# Designing a minibinder against a YCII-related protein

The surface covered by this binder is mostly helical, with a few loop residues, and mixes hydrophobic side chains with glutamates and a lysine. It belongs to a YCII-related domain-containing protein from Lactococcus lactis.

Target sequence: MFLVEINIKETELNKLTETEATMMLEQHRKWFNNYAEKGTFLLVGPFKNSGMSGMIISKNDNIELLQAIISEDVYYPNLAEYSIREFSANIISDKLKNYKGE

Starting minibinder, 82 residues: NPAENLTPEQRRERARREAAELLERMKGNPVLAKILAAAKSPDPAVRERGLRTSAGLFNALGDPDGPDVSFEEFVELFEELQ

Predicted starting complex, target first:
Amino acid sequence: MFLVEINIKETELNKLTETEATMMLEQHRKWFNNYAEKGTFLLVGPFKNSGMSGMIISKNDNIELLQAIISEDVYYPNLAEYSIREFSANIISDKLKNYKGE
Amino acid sequence: NPAENLTPEQRRERARREAAELLERMKGNPVLAKILAAAKSPDPAVRERGLRTSAGLFNALGDPDGPDVSFEEFVELFEELQ
């Protein structure tokens, strides 16, 4: 599995008009919601108390496919930084869905 | 749902349309355009890698309730669209 961390560049966002920033955020949300609905992204959420950053857990075991998926995000490549770390999901609790939004 | 009861021919036509839309969208993204170029490579190893990544992307963007296409079916669609 992959852990993707997304850190949006505040200095680059501050160059946008309010309308542009709102449209890009909407497109960013549509991008990760589409892959979450398909089951490619298994967990998506912002880091609390760390503005303009978040994480994705991806089921994809093909790094090239994940990089292609990331390239479709409206913030790629100039408005965000993306880090990818592969990990083994040794334990997944059956209760994970109970904590949606927490 | 009657709208979801497609014949095999209708499913193939939908998949062809969706593949054509994907390939056109890939041309407008520099990272995806390199994958598309790899899928057209005369080098068999490079071509297979590009085709497998493209097929993966096609299935990852497909209808969440629809079946994935096989790699072989995607290659057929890709070749038909050339």

On the target, one helical stretch supplies N34, Y35, E37 and K38, and another supplies E64, L65, Q67, A68, I69, S71 and E72. Loop residues T40, N62 and Y76 complete the site.

All structures here are predicted, and the binding outcomes are computed from them rather than measured. Each trial makes substitutions in the parent sequence, meaning the best binder so far.

## Trial 1: G56A

The predicted status of G56A is greatly diminished affinity versus the starting design. G56, in binder helix 3, only grazes target L65. Alanine adds just a methyl group, yet the variant cannot be placed reliably on the target, leaving no contacts to explain the loss. The substitution is dropped.

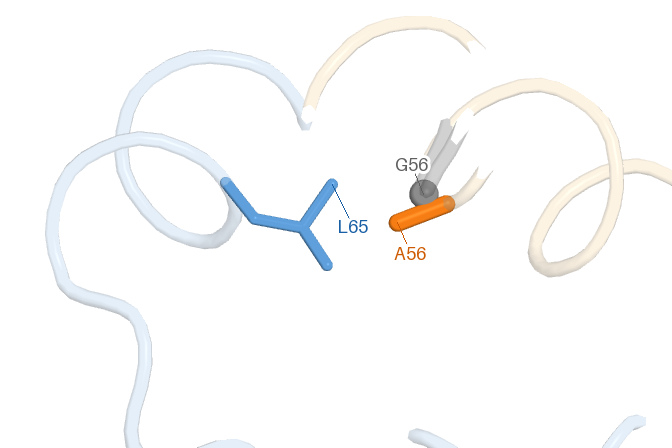
G56A beside target L65, with the old side chain in gray, the new one in orange and target residues in blue. The close-ups each come from a single predicted structure, whose polar contacts are dashed; only those that persist from model to model count as bonds in the text.

## Trial 2: G56A and L61R

Against the parent sequence, G56A with L61R is predicted to bind more strongly. Binder A56 now rests against target L65. In the following loop, R61 preserves leucine's packing on target Y35 and adds a salt bridge to target E72, although binder P64 leaves target K38.

Since G56A alone fares badly, L61R makes the difference in this background, probably because arginine combines a long stem for packing with a positive tip. Both substitutions are carried forward.

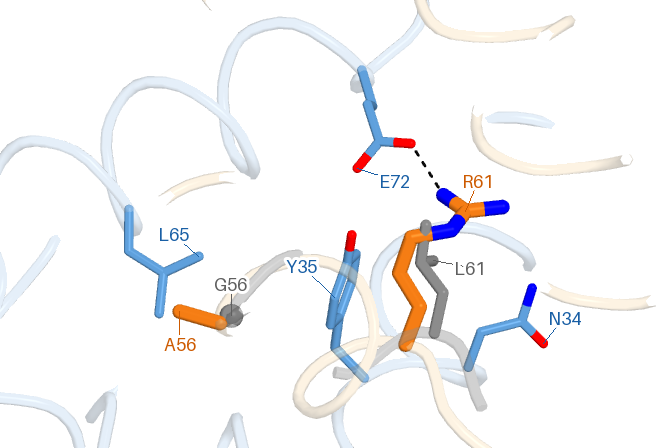
L61R and G56A with target N34, Y35, L65 and E72.

## Trial 3: A56D

For the A56D variant, predicted affinity declines. Aspartate lies against target L65 just as alanine does, so the likely cost is placing a negative charge, which prefers water, beside a hydrophobic side chain. A56 stays.

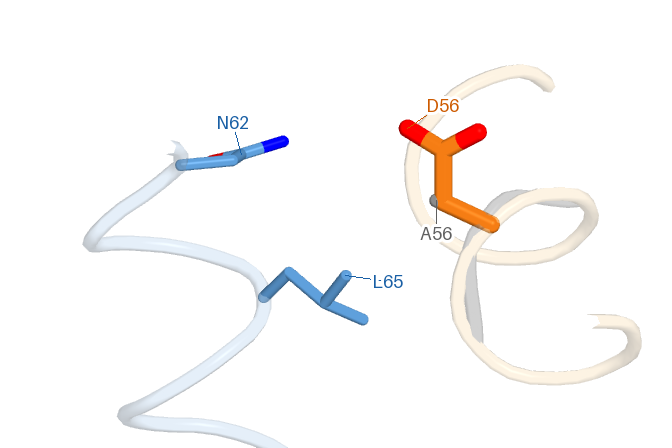
A56D with target N62 and L65.

## Trial 4: L32M and L57V

When L32M and L57V enter the parent sequence, modelled binding declines. In binder helix 2, methionine keeps leucine's contacts with target A68 and E72, and in helix 3, valine still meets target L65. Binder A60, however, loses its backbone hydrogen bond to target T40. Altered packing may shift the helix, but neither substitution can be blamed alone, and neither is kept.

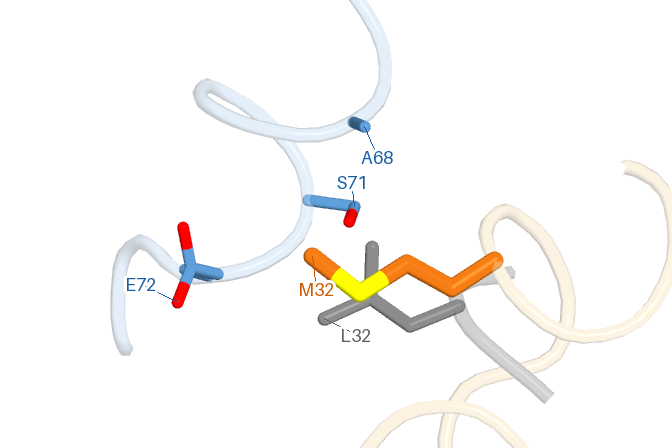
L32M with target A68, S71 and E72.

## Trial 5: R25V and A56Q

With R25V and A56Q, predicted affinity is roughly retained. Valine in binder helix 1 gives up the salt bridge to target E72. Meanwhile, Q56 stays against target L65 and hydrogen-bonds to target N62, and binder T53 gains the same kinds of contact with both. Gains may offset the loss, and the parent sequence is unchanged.

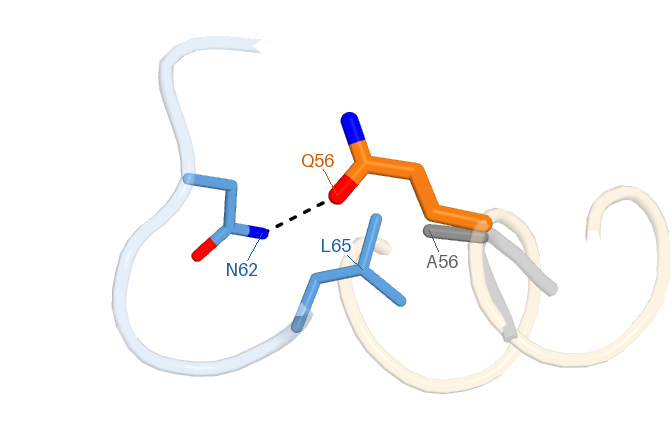
A56Q with target N62 and L65.

## Trial 6: R49K and D68Y

Compared with the parent sequence, R49K with D68Y is computed to be weaker. In helix 3, R49 only brushes target E64, whereas lysine packs there and forms a salt bridge. Binder loop residue D68 loses its salt bridge to target K38, and tyrosine finds no lasting partner. That lost charge pair is a plausible cause, though not an isolated one. Both substitutions are discarded.

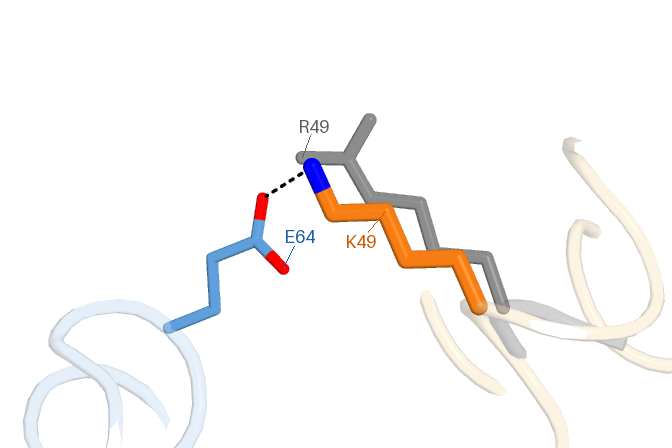
R49K with target E64.

## Trial 7: N59V

For N59V, expected affinity falls. N59 in binder helix 3 skims target K38, while valine makes no stable contact. The backbone hydrogen bond from binder A60 to target T40 disappears, as does the salt bridge from binder D68 to target K38. Asparagine may support the local shape that positions these groups, and it is retained.

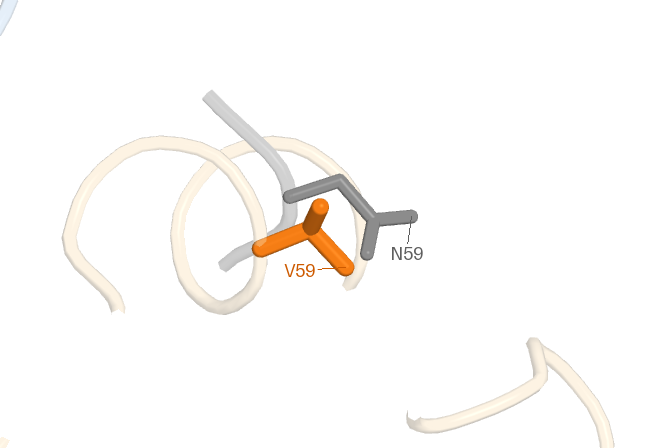
N59V, with no target residue near enough to be drawn.

## Trial 8: R49M

When R49M is introduced, predicted binding declines sharply, and no dependable bound arrangement emerges. Arginine's contact with target E64 is marginal in the parent sequence, so contacts alone do not explain so large a drop. Positive charge near that glutamate may help orient the binder. R49 stays.

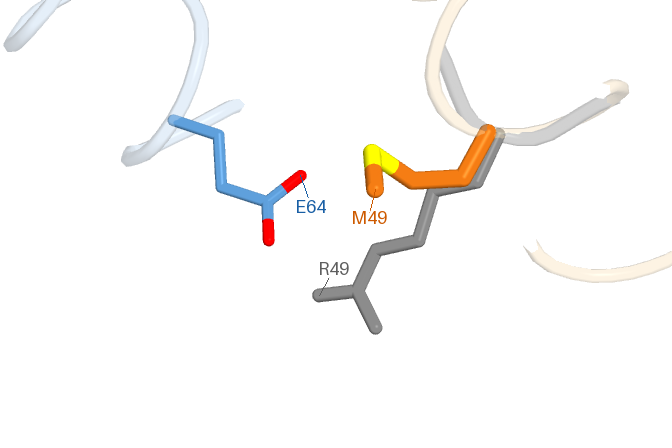
R49M, laid onto the earlier design's pose, with target E64.

## Trial 9: A60H

A60H leaves predicted affinity diminished versus the parent sequence. Alanine in binder helix 3 has a backbone hydrogen bond to target T40. Histidine packs against target Y35, T40 and L65 and hydrogen-bonds to target T40 and D61. Extra contacts need not help: burying a bulky polar ring may cost more than they return. Alanine is kept.

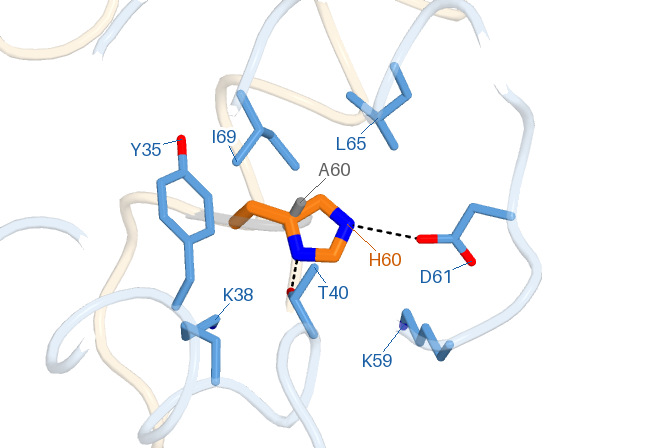
A60H among target Y35, K38, T40, K59, D61, L65 and I69.

## Trial 10: L32Q

Relative to the parent sequence, L32Q is modelled as stronger. Leucine in helix 2 simply lies against target A68 and E72. Glutamine still packs against target A68 and adds hydrogen bonds to its backbone and to target E72. An amide appears to suit this partly polar patch, satisfying groups that leucine can only cover. L32Q is carried forward.

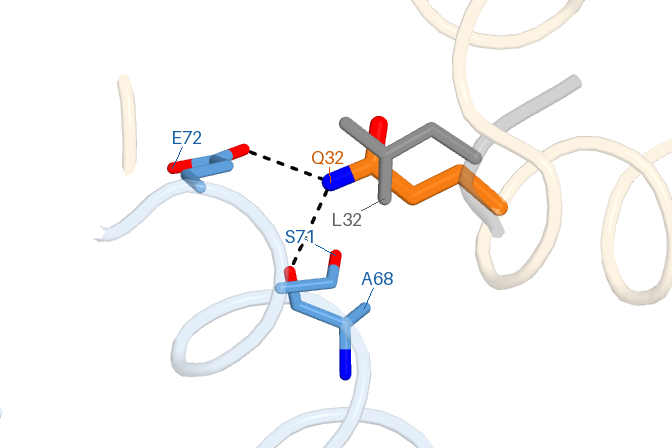
L32Q with target A68, S71 and E72.

## Trial 11: A56V and R61N

For the variant with A56V and R61N, computed affinity declines steeply. Valine maintains contact with target L65. Asparagine hydrogen-bonds to target Y35 and E72, replacing arginine's packing on both and its salt bridge to the glutamate. Binder T53 also loses its packing and hydrogen bond with target E64. Losing arginine's reach and charge fits the lesson of trial 2, but the branched valine may contribute. Neither is kept.

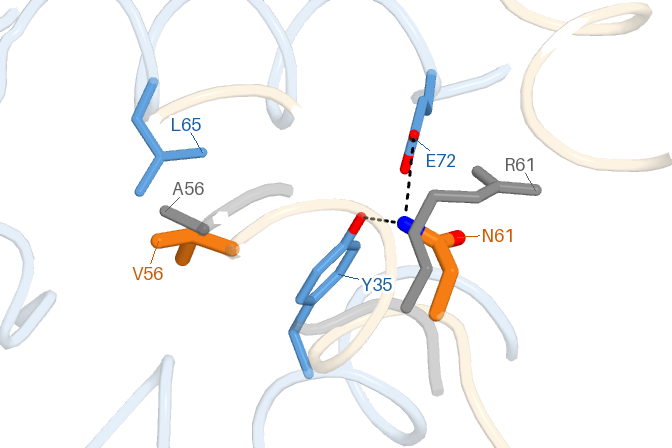
R61N and A56V with target Y35, L65 and E72.

## Trial 12: V31L

When V31L is placed in the parent sequence, expected binding weakens. Valine in helix 2 sits against target S71 and Y76, while leucine trades the tyrosine for target A68. Binder T53 loses its hydrogen bond to target E64, and binder P64 its packing on target K38. The longer side chain may seat the binder differently. V31 remains.

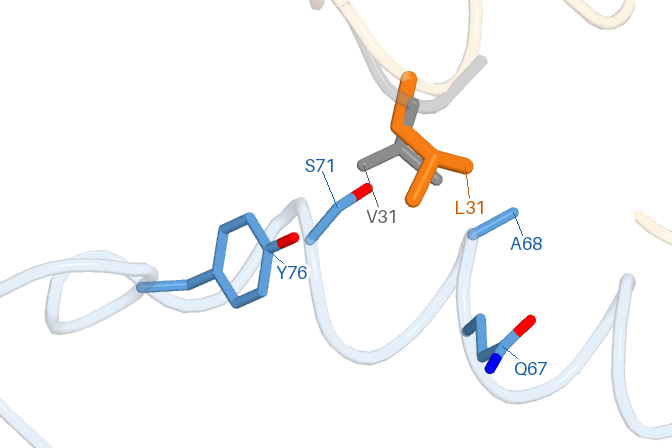
V31L with target Q67, A68, S71 and Y76.

## Trial 13: G66F

The predicted status of G66F is improved affinity over the parent sequence. This binder loop glycine has no consistent target contact, and phenylalanine only just reaches target K38. So light a touch hardly explains the gain, though replacing a flexible glycine might steady the loop. G66F is carried forward.

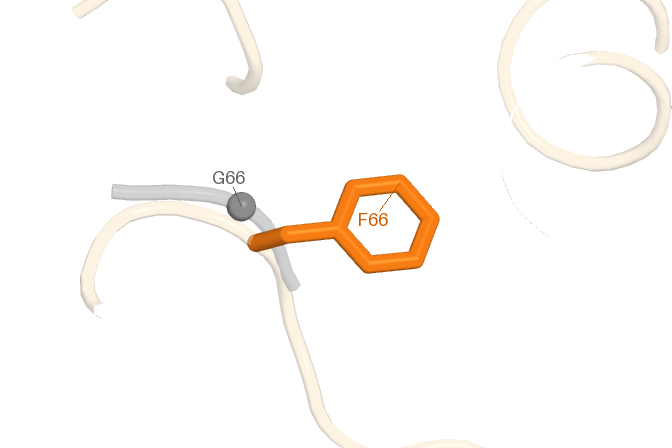
G66F, with no target residue close enough to appear.

## Trial 14: P64A

P64A and the parent sequence are predicted to be about equivalent. Proline in the binder loop packs against target E37 and K38, which alanine merely grazes. That packing therefore seems dispensable, but with no gain, P64 stays.

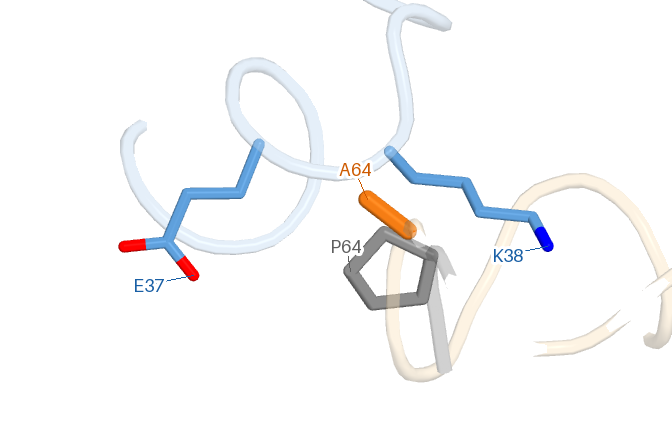
P64A with target E37 and K38.

## Trial 15: F58L

For F58L, modelled affinity holds steady. Neither residue at this helix 3 position engages the target consistently. Elsewhere, binder A60 gains packing on target Y35 while binder T53 loses its hydrogen bond to target E64, perhaps an even exchange. F58 is retained.

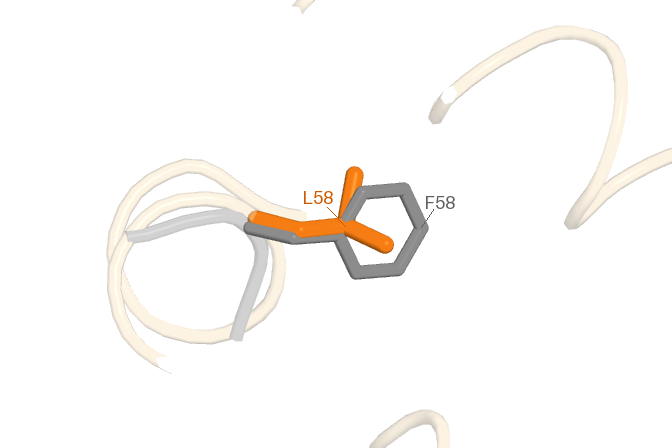
F58L, with no target residue within drawing distance.

## Trial 16: S54I

When S54I is introduced into the parent sequence, predicted binding improves. Neither serine nor isoleucine at this helix 3 position holds a target contact. Binder A60 gains packing on target Y35 and T40, while binder T53 loses its hydrogen bond to target E64 and binder P64 its packing on target E37. The benefit is presumably indirect, perhaps through the seating of helix 3. S54I is kept.

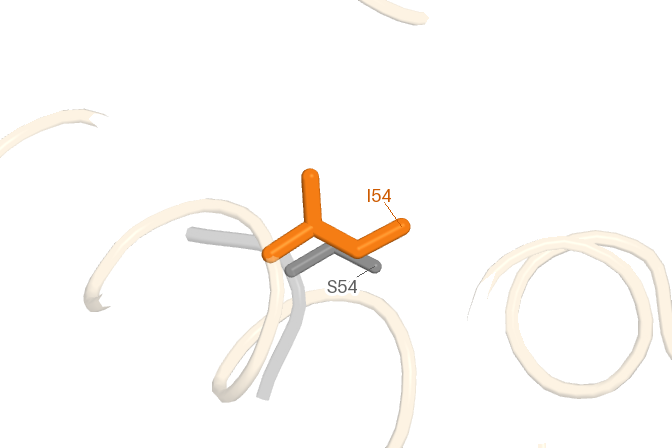
S54I, with no target residue near enough to show.

## The final design and what the target favors

The best design combines L32Q, S54I, G56A, L61R and G66F. It has a confidently modelled interface and is predicted to bind far better than the start.

Final sequence: NPAENLTPEQRRERARREAAELLERMKGNPVQAKILAAAKSPDPAVRERGLRTIAALFNARGDPDFPDVSFEEFVELFEELQ

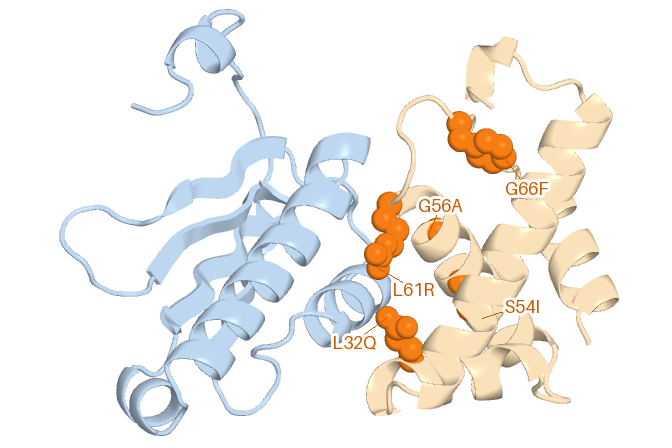
The final complex, with the target in pale blue, the binder in pale orange and side chains that differ from the start as orange spheres.

The predictions favor compact hydrophobic packing: binder V31 against target S71 and Y76, binder A56 and L57 against target L65, and binder A60 against target Y35 and T40. Around target E72, they favor side chains that both pack and make polar bonds, namely binder Q32 and R61, with binder N29 hydrogen-bonding to target S71 nearby. They also favor complementary charges, with binder R49 facing target E64 and binder D68 facing target K38. Binder I54, N59 and F66 may help mainly by shaping helix 3 and the following loop.

In the binder, the predictions argue against aspartate at 56, methionine at 49, valine at 59 and the larger residues tried at 31 and 60. Context matters too: alanine at 56 is favored only in designs that also carry arginine at 61.